# Sequence changes in a minibinder against an HTH arsR-type protein

The target is a bacterial HTH arsR-type domain-containing protein.

Target sequence: MIKSTAQQFPLSESQIALIARALADSRRFRILIQIGDSEQALPCAEVLKVHPVSAATVSHHTKELERAGLIATLREGKYASFMIQREVLHAYARQLMQI

Starting binder sequence: SREEREALLQAKEDAKDDYFRKHAKLRVQEFKELQKVRKKAKAAGGKDPAATEAALERVREKFAKKIEKLYEDFEAIMAGLDEKLAAQ

Backbone model:
Amino acid sequence: MIKSTAQQFPLSESQIALIARALADSRRFRILIQIGDSEQALPCAEVLKVHPVSAATVSHHTKELERAGLIATLREGKYASFMIQREVLHAYARQLMQI
Amino acid sequence: SREEREALLQAKEDAKDDYFRKHAKLRVQEFKELQKVRKKAKAAGGKDPAATEAALERVREKFAKKIEKLYEDFEAIMAGLDEKLAAQ
């Protein structure tokens, strides 16, 4: 069982706002779901296979997700792969539940 | 004063953002190390899956300790700021 620091993960007000904005776009949310369904870092090529959008559009969406802290990006040369940061997502959800 | 209180509240927000940036860096480093273990295991043809899983767990434990220390440092900063706010 993984002991998660996400239960104690602090979110600033500006970070909460970035997360809310990142989640508001339906295509970006579907990309986040695909990344979260992967047990390993998901290559950008796999995102392009599922979503009928340009590479530039995927890059924009993943940069927004990364800025919000919802994903981490692993860059190896010209290739990018994405990992979900569940501790951030769960901390955001807990903040909402405590309103 | 109100200016001192606002500066202390902003310092708390800044500490959370700093923690976030450092935590994200550690996660990327962890993912890189996990990927190295997996590539090595694939190059060896998957011959020893128990050894592979043990190596992955050692990486996870290493970074869990680094994140725990990062969090402890963050909590110390927040406690100091909370003391100053309580004195306002």

All structures and effects on binding are computed predictions, not measurements.

## 1. F20N/Q35K

In the binder's first helix, F20 lies against target F9, Q15 and G69, and Q35 against target L74. With F20N/Q35K in place, predicted binding is stronger than for the starting design, and this becomes the running best.

N20 still touches target F9 and hydrogen-bonds to Q15 and the P10 backbone, while K35 forms a salt bridge with target E76. These polar pairings may outweigh the contacts lost between binder H23 and target E87 and between binder F31 and target A72. Neither change can be credited alone.

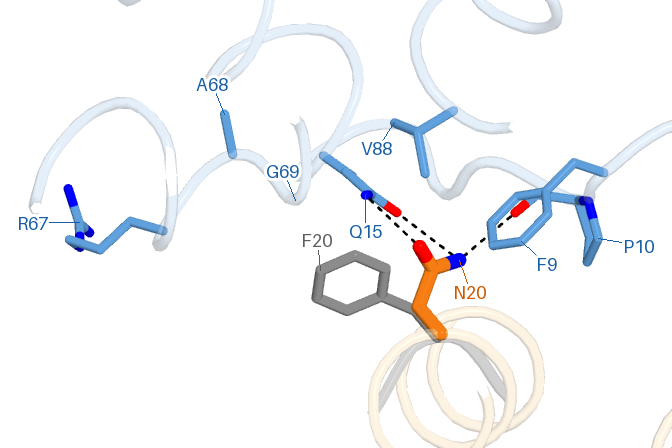
F20N with target F9, P10, Q15 and G69, showing the old side chain in gray, the new in orange and target residues in blue. Here and below, any dashes link polar atoms that lie close in one sampled model; the text follows the consensus of the predictions, so the two can differ.

## 2. R38G

Binder R38 rests against target Q40. R38G makes no appreciable difference to predicted binding and is not kept. Glycine has no consistent contact with the target, suggesting that the Q40 contact contributes little.

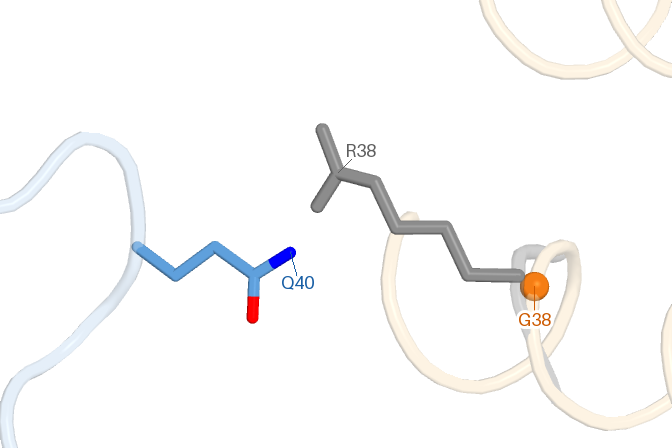
R38G beside target Q40.

## 3. F74W

F74, in the binder's second helix, sits against target P10. The F74W variant's modelled binding is on par with that of the running best, so F74 stays. Tryptophan covers the same proline, and binder Y71 now meets target Q7, but the larger ring apparently offers no net advantage.

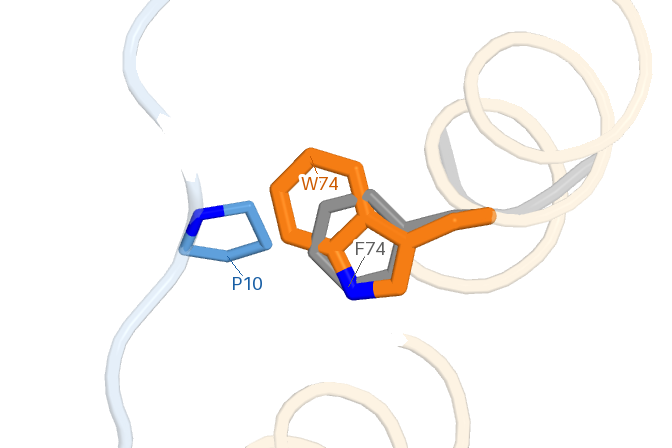
F74W beside target P10.

## 4. D17P

Binder D17 hydrogen-bonds to S12 in a target loop. D17P is predicted to weaken binding and is dropped. Proline only grazes S12, so the missing bond is a likely cause. It may also strain the first helix.

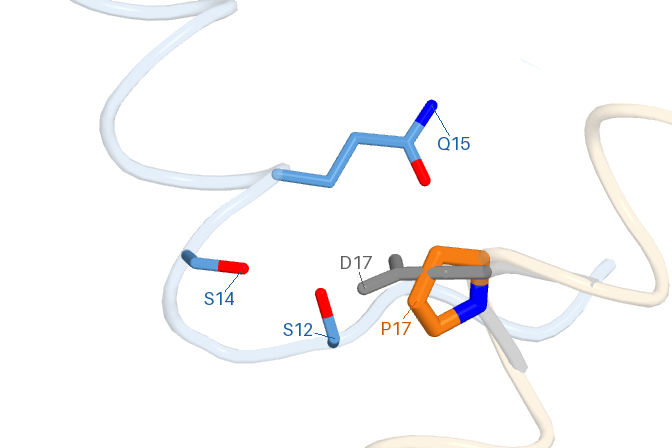
D17P near target S12, S14 and Q15.

## 5. F74D

This design puts aspartate in place of binder F74, the ring against target P10. The prediction for F74D is reduced binding, and the running best stands. The short, charged side chain hardly reaches P10. Since tryptophan is tolerated, the proline seems to need a broad nonpolar partner.

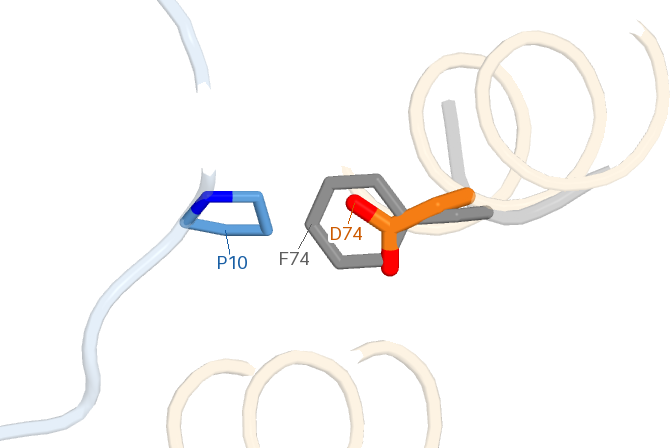
F74D next to target P10.

## 6. D17T

Threonine replaces binder D17, the hydrogen-bond partner of target S12. With D17T, the binder is expected to hold the target more loosely, so D17 remains. Threonine has a hydroxyl but makes only marginal contact with S12. As with proline, loss of the bond probably accounts for the result.

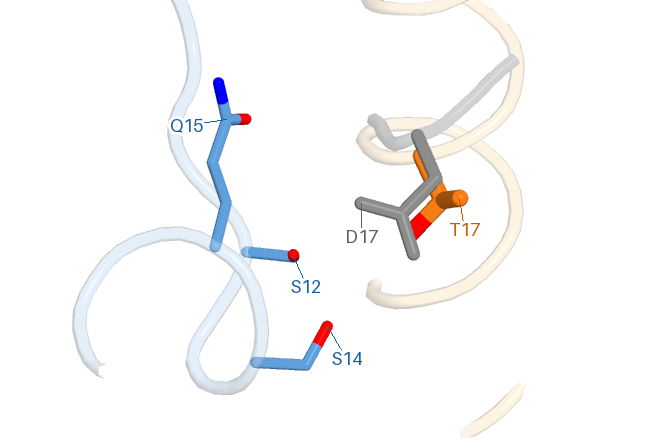
D17T with target S12, S14 and Q15.

## 7. R27W

Binder R27 forms a salt bridge with target E87. With R27W in place, computed binding is weaker than for the running best, and the change is discarded. Tryptophan spreads over target A72, M83, I84 and Q85, while binder K16 loses contact with target L11. The added packing apparently cannot make up for the charge pair.

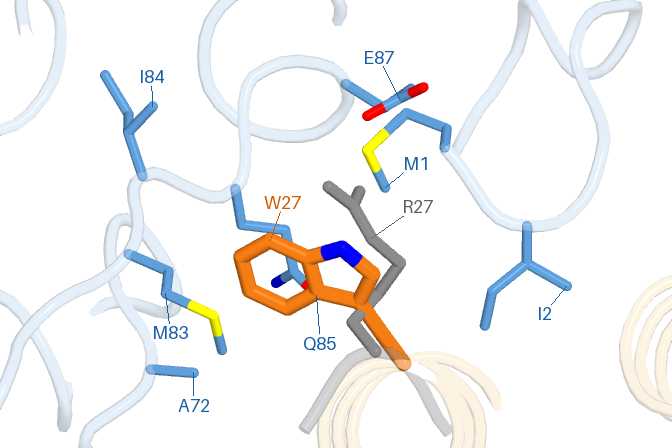
R27W among target A72, M83, I84, Q85 and E87.

## 8. Y19F

Binder Y19 lies against target loop residues F9 and P10. Y19F makes predicted binding stronger and joins the running best.

Phenylalanine keeps both partners, while binder H23 regains contact with target E87 and binder Y71 reaches target Q7. Removing the hydroxyl may suit this nonpolar patch, because burying a polar group without a partner is costly.

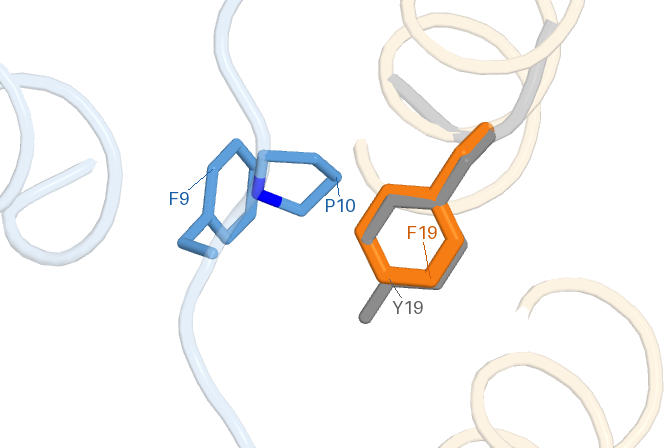
Y19F against target F9 and P10.

## 9. E75N

E75, in the binder's second helix, only brushes target A6 and Q7. Predicted binding for the E75N variant matches that of the running best, which retains E75. Asparagine gains a hydrogen bond to Q7, but at the edge of the interface this may merely replace a bond to water.

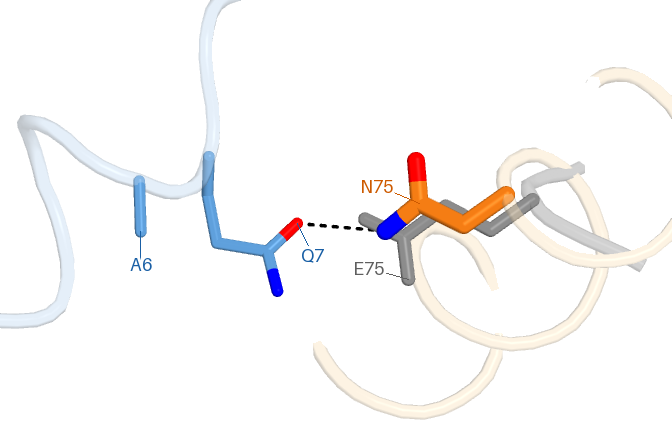
E75N near target A6 and Q7.

## 10. K32W

Binder K32 leans on L74 in a target strand. K32W leaves modelled binding essentially unchanged and is not carried forward. Tryptophan extends along target L74, R75 and E76, and the contacts do not explain why this wider coverage brings no gain.

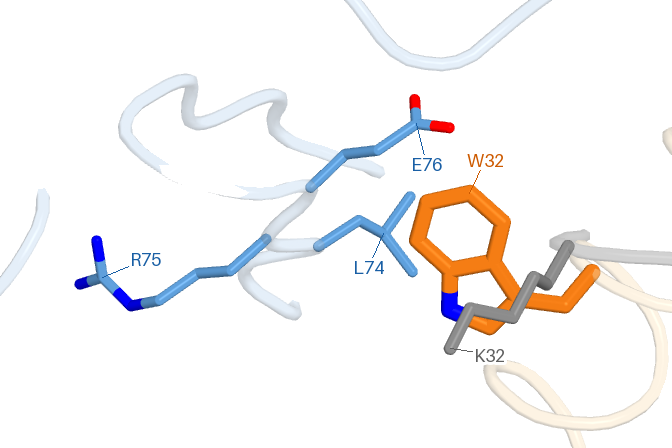
K32W along target L74, R75 and E76.

## 11. E13Y/N20S

Binder E13 touches target S12 and hydrogen-bonds to the backbone of the target's own E13. Binder N20 touches target F9 and bonds to Q15 and the P10 backbone. The prediction for E13Y/N20S is sharply reduced binding, and both changes are dropped.

No reliable bound arrangement emerges, so new contacts cannot be read. Disrupted hydrogen bonding is plausible, but the effects of the two changes cannot be separated.

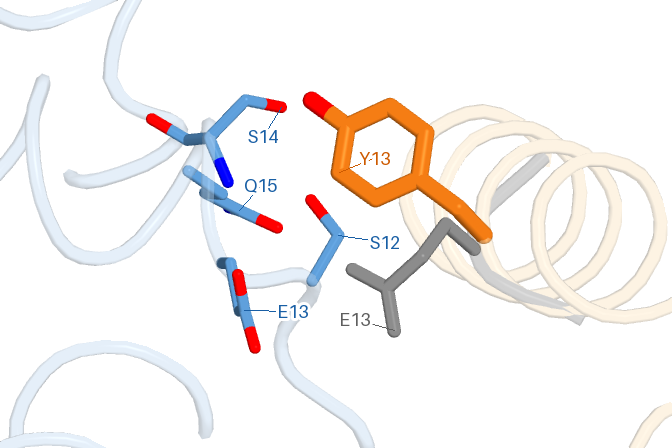
E13Y laid onto the earlier design's pose, with target S12, E13, S14 and Q15.

## 12. A24H

Binder A24 scarcely reaches target A72 and Q85. With A24H, the binder is expected to bind much as before, so alanine stays. Histidine settles against A72. Binder H23 gains a hydrogen bond to target E87, and binder R27 and Y71 meet target Q85 and F9, respectively. Why these additions bring no benefit is unclear.

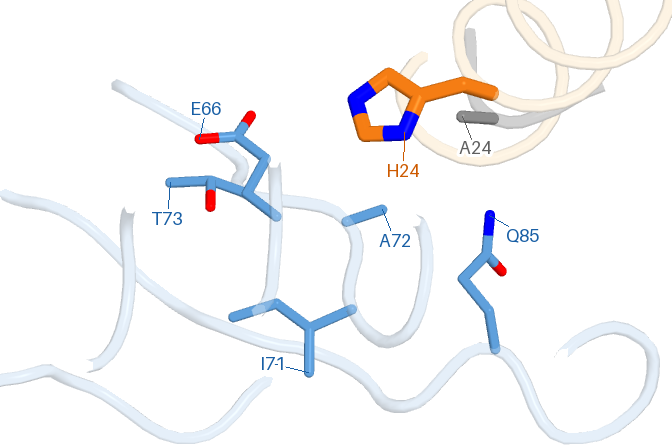
A24H near target A72, T73 and Q85.

## 13. N20D

Aspartate replaces binder N20, which touches target F9 and bonds to Q15 and the P10 backbone. With N20D in place, predicted binding is far weaker than for the running best, which keeps N20.

The binder can no longer be placed on the target with confidence. Aspartate has nearly the shape of asparagine, but its charged side chain cannot donate a hydrogen bond, probably making it a poor partner for a backbone carbonyl.

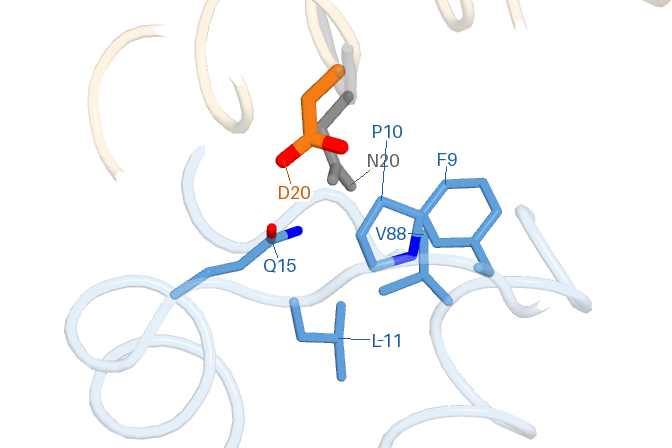
N20D laid onto the earlier design's pose, with target F9, P10, L11 and Q15.

## 14. A24I

Isoleucine replaces binder A24, which lies at the fringe of target A72 and Q85. A24I makes computed binding no different and is set aside. The new side chain rests on Q85. Together with A24H, this suggests that the site has room for bulk but does not reward it.

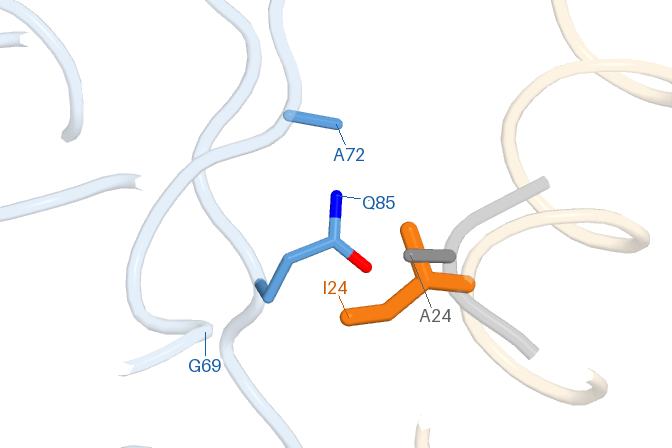
A24I with target G69, A72 and Q85.

## 15. K16R/E75Y

Binder K16 runs along target P10, L11 and S12, while binder E75 skims target A6 and Q7. The K16R/E75Y variant's modelled binding is far weaker than that of the running best, and neither change is kept.

The predicted complex is too uncertain to assign contacts. Either larger side chain might crowd this stretch of the target, but neither is tested alone.

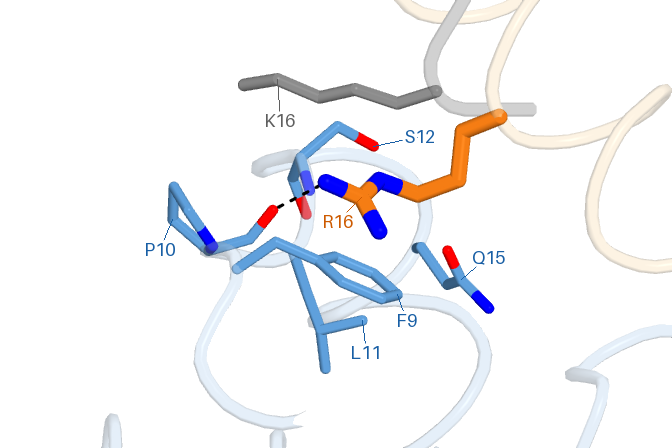
K16R beside target P10, L11 and S12.

## 16. E6Q

E6, near the start of the binder's first helix, has no persistent target contact. E6Q leaves predicted binding about the same and is not retained. Glutamine also stays clear of the target, so the charge here probably matters little.

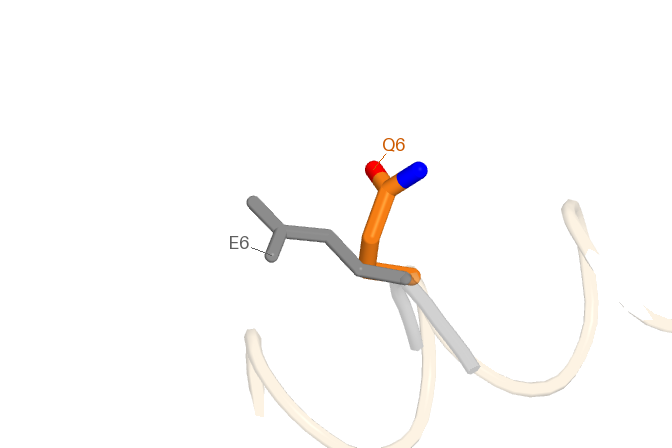
E6Q, with no target residue close enough to be drawn.

## 17. F31E

Binder F31 sits against M83 in a target strand. The prediction for F31E is enhanced binding, and this design becomes the running best.

Glutamate hydrogen-bonds to the backbone of target A41 and touches A41, L74 and M83, although binder H23 loses contact with target E87. Its methylene groups likely preserve some nonpolar packing while the carboxylate adds a bond that phenylalanine cannot make.

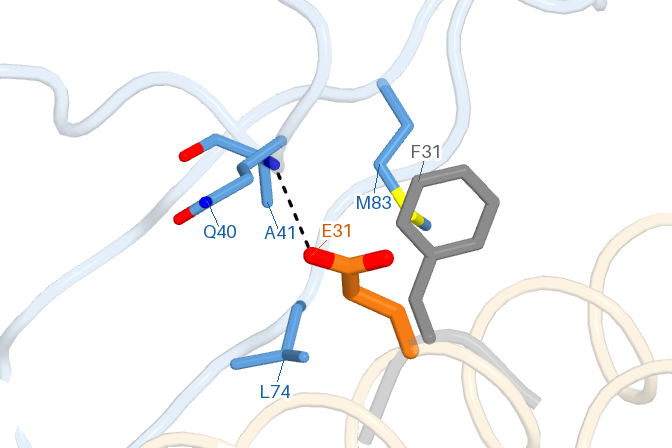
F31E among target Q40, A41, L74 and M83.

## 18. K35E/E75Q

Binder K35 forms a salt bridge with target E76, and binder E75 grazes target Q7. With K35E/E75Q, the binder is expected to bind more loosely, so the running best stands.

E35 now places a negative charge near target E76, while Q75 remains in only faint contact with Q7. Trading attraction for repulsion is a plausible cause, though the paired design does not isolate it.

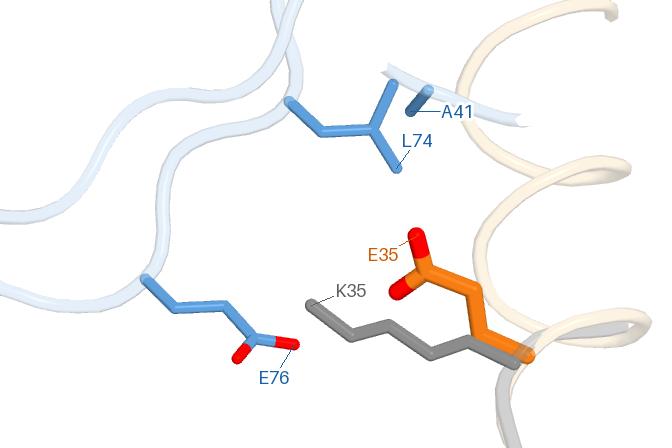
K35E near target A41, L74 and E76.

## 19. K16L

Leucine replaces binder K16, which lies along target P10, L11 and S12. With K16L in place, computed binding is far weaker than for the running best, and lysine is retained.

Leucine touches the same residues, but binder E13 loses its packing against target S12 and binder D17 loses its hydrogen bond there. The branched side chain may shift how the helix sits on this loop.

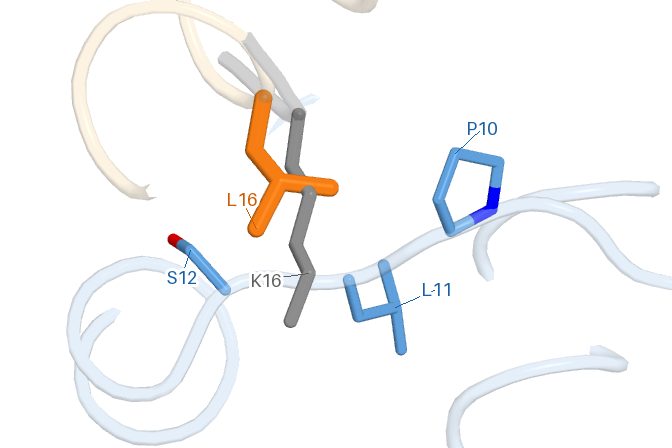
K16L against target P10, L11 and S12.

## The best design and what the target favors

Design 17 is the best overall. It carries Y19F/N20/E31/K35 in place of the starting Y19, F20, F31 and Q35, through the changes Y19F/F20N/F31E/Q35K, and its predicted binding is far stronger than at the start, with a confidently modelled interface.

Final binder sequence: SREEREALLQAKEDAKDDFNRKHAKLRVQEEKELKKVRKKAKAAGGKDPAATEAALERVREKFAKKIEKLYEDFEAIMAGLDEKLAAQ

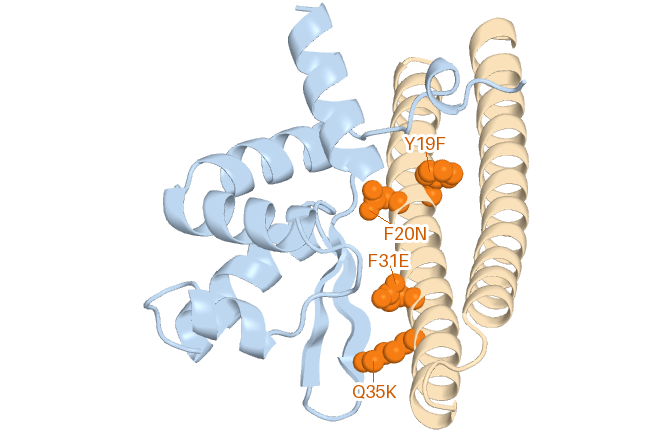
The whole final complex, with the target in pale blue, the binder in pale orange and side chains that differ from the start as orange spheres.

The predictions favor a close fit to the target loop from F9 to S12. On the binder, this means nonpolar rings at 19 and 74, lysine at 16, aspartate at 17 to bond with target S12, and a neutral amide at 20. Asparagine is strongly preferred to aspartate there, although the final model shows only its contact with target F9, without the earlier hydrogen bonds. Binder E13 also holds this region, but its separate contribution is untested.

Farther along the first helix, the predictions favor long side chains with matched polar ends: binder R27 opposite target E87, E31 reaching the target A41 backbone, and probably K35 opposite target E76.

Changes tried singly at binder positions 6, 24, 32, 38 and 75 have little predicted effect, even when they add contacts. The predictions argue against negative charge at 20, 74 and probably 35, leucine at 16, proline or threonine at 17, and exchanging the salt bridge at 27 for aromatic bulk.